# Editing an antibody Fv against a Bacillus XkdX family protein

The starting design was an antibody Fv modelled against helices and loops of an XkdX family protein from Bacillus. All structures and effects on binding came from computational prediction, and none was measured.

Target sequence: MKKLNFWVYALFYKWASTEMVKQAMGYNDCSAEDLAEGVAAHYITPEEFQEITGETYENYKNVMS

Starting design: VH: EVQLVESGGGLVQPGGSLRLSCAASGFTFSDSFMNWVRQAPGKGLEWVGFIRSEKFNSTTEYSTSVKGRFTISRDNSKNTLYLQMNSLRAEDTAVYYCARVADNNGLDFWGQGTLVTVSS VL: DIQMTQSPSSLSASVGDRVTITCRASSSLEKIHWYQQKPGKAPKLLIYDTSSLESGVPSRFSGSGSGTDYTLTISSLQPEDFATYYCQQTQERPVTFGQGTKLEIK

This is the structural model for those sequences.
Amino acid sequence: MKKLNFWVYALFYKWASTEMVKQAMGYNDCSAEDLAEGVAAHYITPEEFQEITGETYENYKNVMS
Amino acid sequence: EVQLVESGGGLVQPGGSLRLSCAASGFTFSDSFMNWVRQAPGKGLEWVGFIRSEKFNSTTEYSTSVKGRFTISRDNSKNTLYLQMNSLRAEDTAVYYCARVADNNGLDFWGQGTLVTVSS
Amino acid sequence: DIQMTQSPSSLSASVGDRVTITCRASSSLEKIHWYQQKPGKAPKLLIYDTSSLESGVPSRFSGSGSGTDYTLTISSLQPEDFATYYCQQTQERPVTFGQGTKLEIK
Repeated sequence: MKKLNFWVYALFYKWASTEMVKQAMGYNDCSAEDLAEGVAAHYITPEEFQEITGETYENYKNVMS
Repeated sequence: EVQLVESGGGLVQPGGSLRLSCAASGFTFSDSFMNWVRQAPGKGLEWVGFIRSEKFNSTTEYSTSVKGRFTISRDNSKNTLYLQMNSLRAEDTAVYYCARVADNNGLDFWGQGTLVTVSS
Repeated sequence: DIQMTQSPSSLSASVGDRVTITCRASSSLEKIHWYQQKPGKAPKLLIYDTSSLESGVPSRFSGSGSGTDYTLTISSLQPEDFATYYCQQTQERPVTFGQGTKLEIK
């Protein structure tokens, strides 16, 4: 079973807000790929992904496919 | 390797104050989110609150039972977490544990606890 | 607040028994954690995300559930498994634990 990034869990379990996850990305503590894995695993909503990354999950997924 | 050691517990009268310490080693304390959890003698676990890492301005959240009376803080230069307890009540009698938020966001390392007894 | 209610509050069992402990949430959740606590010791994270074993936890432990009903199962009880078990939710504030299930030697 693949363990997700800390910030995916932190958003899901409410130790962190979407704003904090944006800041964590700025520190290179998580990536858009980490967040996309969180969306696929149903820990992060597509709306949260867009709020954090500035890009819709559908567009990100299509580029990475 | 990872160690958390609580101290500062003791006997205190109702209405009194006490400060607990949690000394951390074996990990980058300043990057951690930390919790306080308590356990009344013979009873279950009760969440007290938590504090975020330095990068997130060490912001805190508290349970309703302690909000306004307890303050969680940290000194990252000393790798130490604190719990300032004011206006103590008999129902605050418990063993107090500090615990680290793991990468999977469970509480993976806990200290041994320190006993606070609030009694006349 | 989400109340986490464990059943039973205590039970006696023999080495080799299959044991199931339940945790019911007062409103629907998606994931919970389980902790084991032996007398005089701090709790130990056992299972995270409902069913994922923490590193070093024996495979006889398993977790399952969704919504309001969650279970912890020990498939063949060993002497070192006699402890108190707590479920925990962190999806809503305040963070809450179950009241505990004490597992004793029969």

Numbering is sequential along each chain and follows no antibody scheme.

Target W15 sat between the two chains, surrounded by heavy-chain F33, N35, F50, V101 and N105 and light-chain T90. On one side, the light-chain loops covered target F12 and Y13. On the other, CDR-H2 reached target W7, M20, Q23, Y27 and D29.

## Trial 1: heavy-chain N105W + light-chain H33M + V95I

Heavy-chain N105 lay against target F6, Y9, A10, Y13 and W15 and hydrogen-bonded to the A10 backbone. Light-chain H33 contacted target Y13, and light-chain V95 grazed target W15.

The combination was predicted to be strongly deleterious, and no reliable pose emerged. Tryptophan may have been too large for the asparagine's enclosed site, although that edit was not isolated.

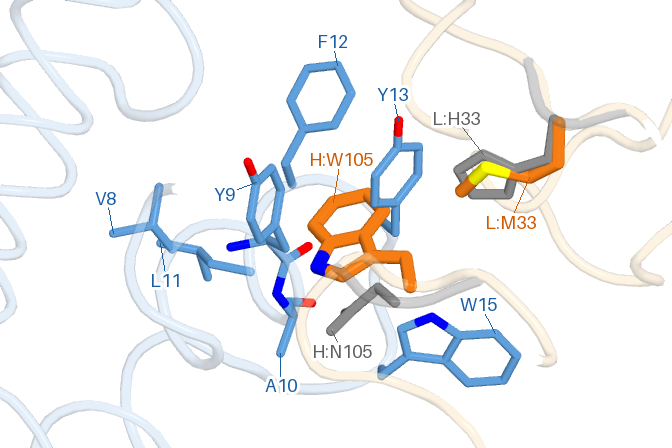
Heavy-chain N105W and light-chain H33M overlaid on the earlier pose, with old side chains gray, new ones orange and target residues, including A10, Y13 and W15, blue. In every panel, a dashed line is a polar contact in that particular model; the discussion ignores those that don't recur across predictions.

## Trial 2: heavy-chain F50G + F56Y + light-chain D49S

In CDR-H2, heavy-chain F50 touched target W15, and heavy-chain F56 touched target W7, M20 and Q23. Light-chain D49 hydrogen-bonded to target Y13 and Y43.

These edits were predicted to impair binding severely. The complex could not be placed with confidence. Glycine removed an aromatic ring and serine a charged hydrogen-bond acceptor, either of which could have mattered.

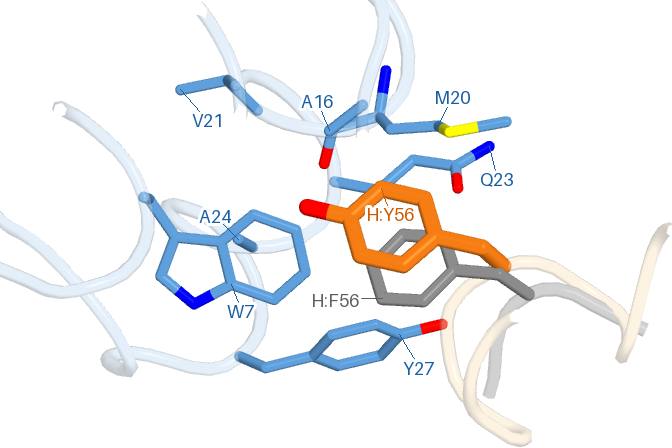
Heavy-chain F56Y overlaid on the earlier pose, near target W7, M20 and Q23.

## Trial 3: heavy-chain F33Y + D103E + light-chain Y48F

Heavy-chain F33 rested against target W7 and W15. Heavy-chain D103 only brushed target F6 and Y9, as light-chain framework residue Y48 did target K3 and Y9.

Together, these conservative edits were predicted to be highly deleterious. With no dependable pose, contacts could not explain why.

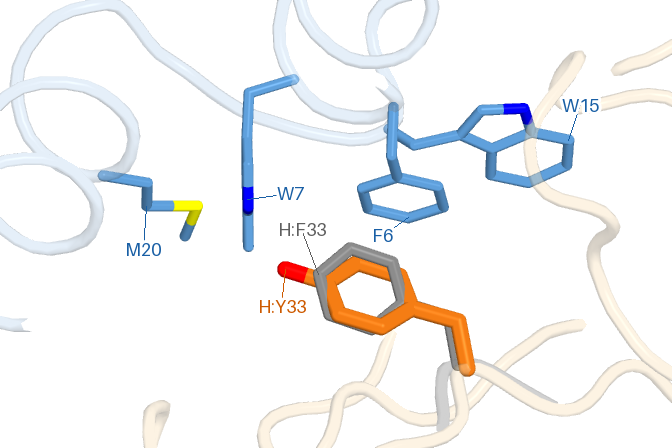
Heavy-chain F33Y beside target F6, W7, W15 and M20.

## Trial 4: heavy-chain F50N + F56T + light-chain H33Y

Heavy-chain F50 and F56 supplied aromatic packing against target W15 and W7, respectively, while light-chain H33 met target Y13.

Binding was predicted to be greatly impaired, and the pose was uncertain. Small polar side chains were plausibly poor substitutes for two rings on this hydrophobic surface, though the light-chain edit may have contributed.

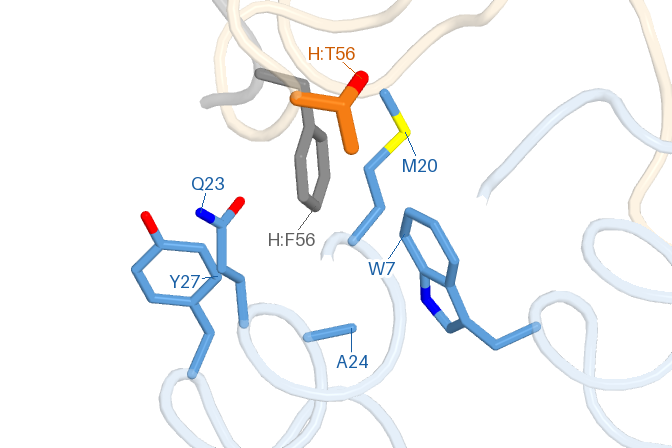
Heavy-chain F56T overlaid on the earlier pose, near target W7, M20 and Y27.

## Trial 5: heavy-chain K55V + light-chain E30K

Heavy-chain K55 lay along target Y27 and formed a salt bridge with target D29. Light-chain E30 touched target F12.

This pair was predicted to be strongly deleterious and gave no trustworthy pose. Valine could not have kept the salt bridge, but that loss could not be separated from the light-chain charge reversal.

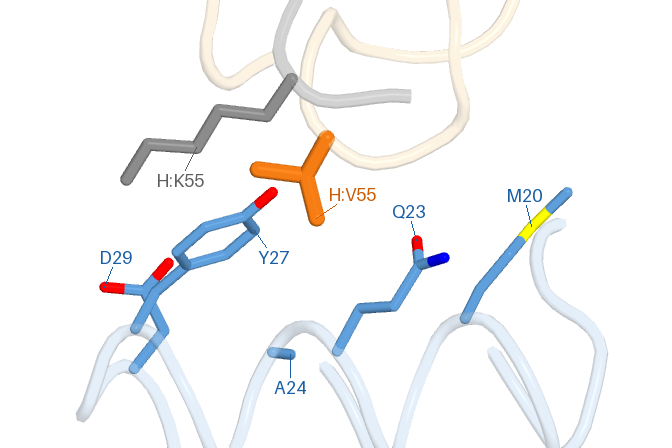
Heavy-chain K55V overlaid on the earlier pose, near target Y27 and D29.

## Trial 6: heavy-chain F33W + K55R + light-chain T90V

In the still unchanged starting design, heavy-chain F33 contacted target W7 and W15, heavy-chain K55 target Y27 and D29, and light-chain T90 target Y13 and W15.

The edits were predicted to improve binding, and this became the best design so far. Heavy-chain W33 additionally reached target F6 and M20, heavy-chain R55 kept the salt bridge, and light-chain V90 added a backbone hydrogen bond to target W15. Packing around that tryptophan shifted from heavy-chain N35 and V101 to heavy-chain W47 and light-chain R93. The larger indole may have covered the hydrophobic patch more fully, but the gain belonged to the set.

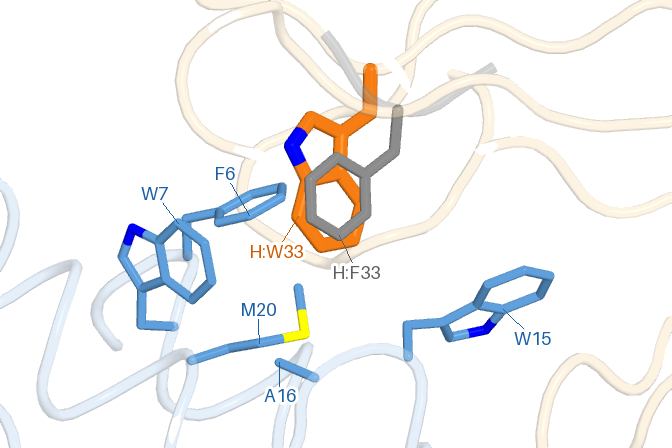
Heavy-chain F33W among target F6, W7, W15 and M20.

## Trial 7: light-chain E30L

Light-chain E30, in CDR-L1, leaned on target F12.

Leucine was predicted to be deleterious relative to the best design so far and was dropped. It touched the same ring and gained no partner. The contacts left the decline unexplained, though glutamate's charge or polarity may have suited this position.

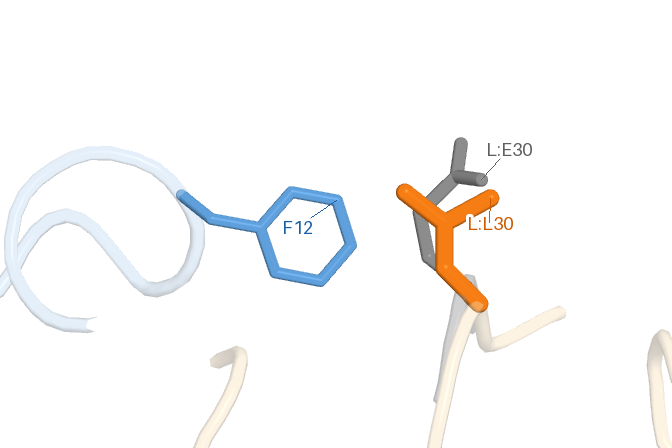
Light-chain E30L next to target F12.

## Trial 8: heavy-chain W33Y + D103M + light-chain E54W

Heavy-chain W33 spanned target F6, W7, W15 and M20. Heavy-chain D103 skimmed target F6 and Y9, and light-chain E54 had no consistent target contact.

A large impairment of binding was predicted, without a reliable pose. Both variants with heavy-chain Y33 had fared badly, hinting that a hydroxyl fitted this patch poorly, but both carried other edits.

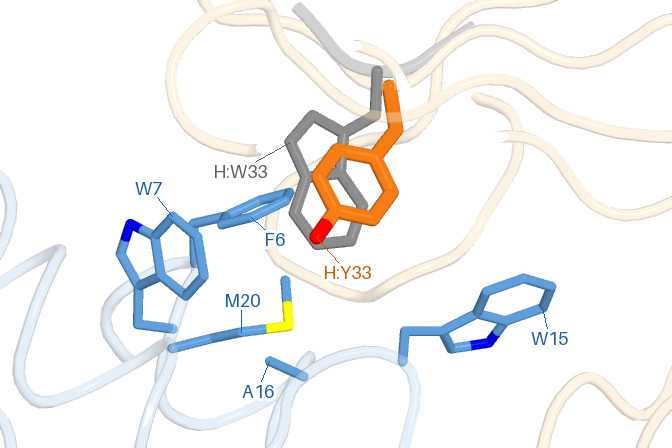
Heavy-chain W33Y overlaid on the earlier pose, near target F6, W7 and W15.

## Trial 9: heavy-chain V101F

In the best design so far, heavy-chain V101 in CDR-H3 made only glancing contact with target F6.

The edit was predicted to be beneficial and was carried forward. The new ring packed against target F6 and W15. Elsewhere, heavy-chain D103 and N105 gained packing with target F6 and Y13, respectively, and light-chain R93 hydrogen-bonded to the target Y13 backbone. Phenylalanine probably filled space that valine had left open.

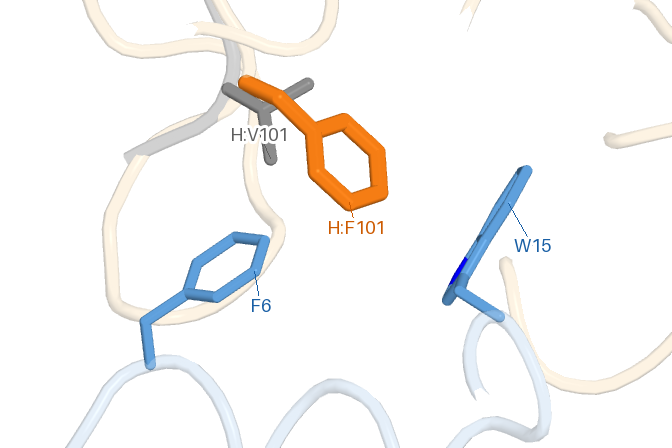
Heavy-chain V101F with target F6 and W15.

## Trial 10: heavy-chain F101W + light-chain S51Q + R93Y

Heavy-chain F101 contacted target F6 and W15, and light-chain S51 scarcely reached target M1. Light-chain R93 touched target W15 and hydrogen-bonded to the backbone of target Y13 and K14.

The trio was predicted to impair binding sharply, leaving the pose unresolved. Tyrosine probably could not reproduce arginine's hydrogen bonds, and tryptophan may have overfilled its site.

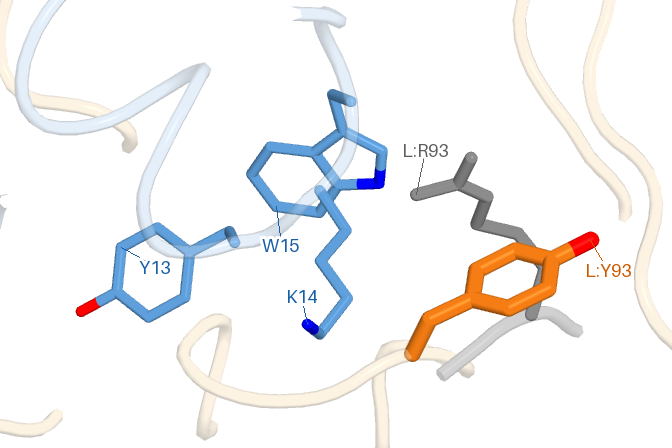
Light-chain R93Y beside target Y13, K14 and W15.

## Trial 11: heavy-chain D103Y + light-chain V95P

By this stage, heavy-chain D103 lay against target F6, and light-chain V95 against target W15.

Binding was predicted to improve, so both edits joined the best design so far. Heavy-chain Y103 contacted target K3 and Y9 instead of F6, light-chain P95 stayed on target W15, and heavy-chain N105 gained contact with that tryptophan. Tyrosine may have extended the packing surface, or proline may have stiffened CDR-L3; neither was tested alone.

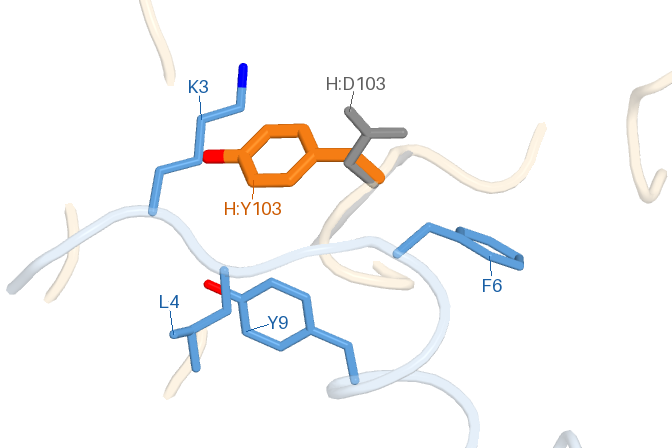
Heavy-chain D103Y near target K3, F6 and Y9.

## Trial 12: heavy-chain N104H + light-chain K31W

Heavy-chain N104 touched target Y9, while light-chain K31 lay among target F12, Y13 and Y43.

The pair was predicted to be strongly deleterious. Histidine kept the target Y9 contact, but light-chain W31 lost target Y13, and light-chain R93 lost its hydrogen bond to that residue's backbone. Disruption around that tyrosine was a possible cause.

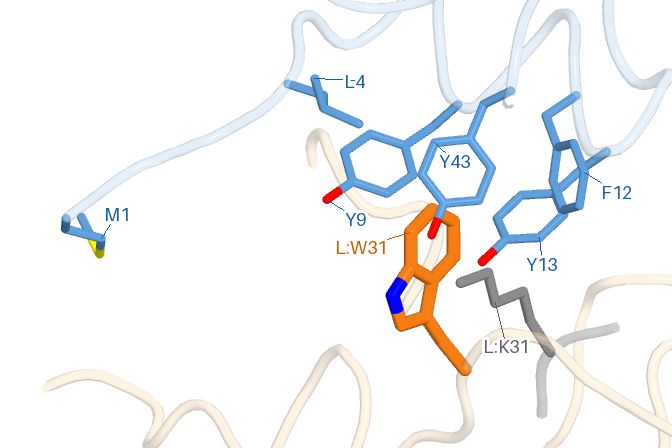
Light-chain K31W near target Y9, F12, Y13 and Y43.

## Trial 13: heavy-chain N104H

Heavy-chain N104, the CDR-H3 neighbour of target Y9, was changed alone.

The edit was predicted to be roughly neutral and was not kept. Histidine made the same contact, suggesting that either polar side chain could serve.

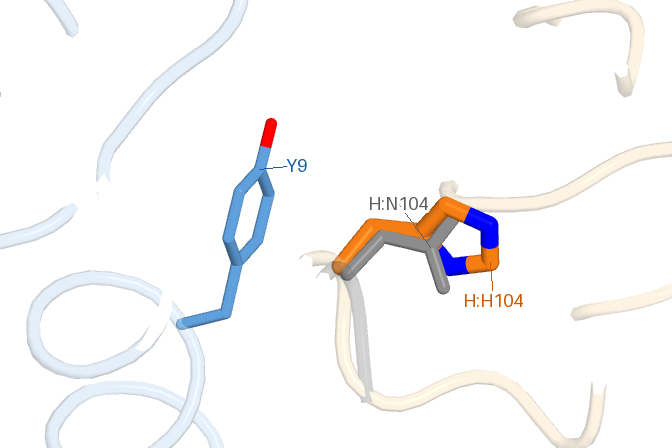
Heavy-chain N104H beside target Y9.

## Trial 14: light-chain K31W

This single edit replaced the CDR-L1 lysine that contacted target F12, Y13 and Y43.

On its own, it was predicted to impair binding severely, enough to account for trial 12. Tryptophan retained only target F12. A slender, flexible cation probably fitted among these aromatic rings better than a rigid indole.

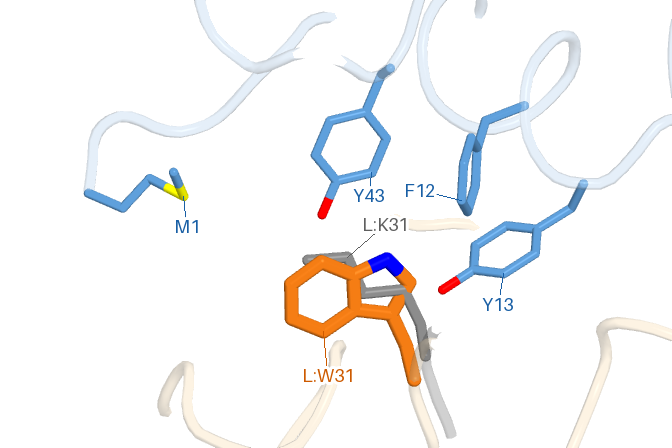
Light-chain K31W with target M1, F12, Y13 and Y43.

## Trial 15: heavy-chain S32A + N104H + light-chain K31W

Heavy-chain S32 had no lasting target contact. Heavy-chain N104 met target Y9, and light-chain K31 met target F12, Y13 and Y43.

A strongly deleterious effect was predicted. Alanine made no stable contact either, and light-chain W31 again missed target Y13, the loss shared by every variant carrying it.

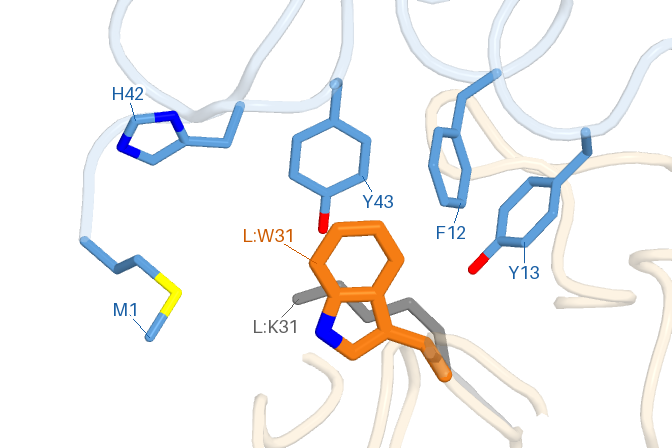
Light-chain K31W near target F12, Y13, H42 and Y43.

## Final design: heavy-chain F33W + K55R + V101F + D103Y + light-chain T90V + V95P

The overall best design came from trial 11 and included the edits of trials 6 and 9. It was predicted to bind far better than the start, although its modelled interface was only moderately confident.

Final sequence: VH: EVQLVESGGGLVQPGGSLRLSCAASGFTFSDSWMNWVRQAPGKGLEWVGFIRSERFNSTTEYSTSVKGRFTISRDNSKNTLYLQMNSLRAEDTAVYYCARFAYNNGLDFWGQGTLVTVSS VL: DIQMTQSPSSLSASVGDRVTITCRASSSLEKIHWYQQKPGKAPKLLIYDTSSLESGVPSRFSGSGSGTDYTLTISSLQPEDFATYYCQQVQERPPTFGQGTKLEIK

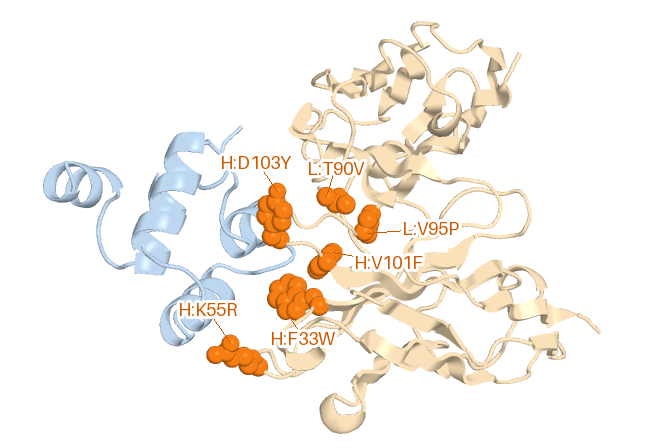
The whole final complex, with the target pale blue, the binder pale orange and side chains that differ from the start as orange spheres.

## What this target wanted from a binder

The predictions favored aromatic packing around target W15, W7 and M20, supplied by heavy-chain W33, F50, F56 and F101. Of the retained edits, only heavy-chain V101F showed a benefit in isolation. Heavy-chain Y103 against target K3 and Y9, and compact nonpolar residues at light-chain 90 and 95, were favored within combinations.

Around this core, the favored designs kept their polar contacts: a cation at heavy-chain 55 for target D29, light-chain D49 for target Y13 and Y43, and hydrogen bonds to the target backbone from heavy-chain R52 and N105 and light-chain R93.

The clearest edits to avoid were beside target F12, where the predictions preferred light-chain E30 to leucine and strongly preferred light-chain K31 to tryptophan. Removing the CDR-H2 rings, placing tyrosine at heavy-chain 33 and replacing the polar anchors with bulky aromatics were also disfavored, though these were only tried alongside other edits.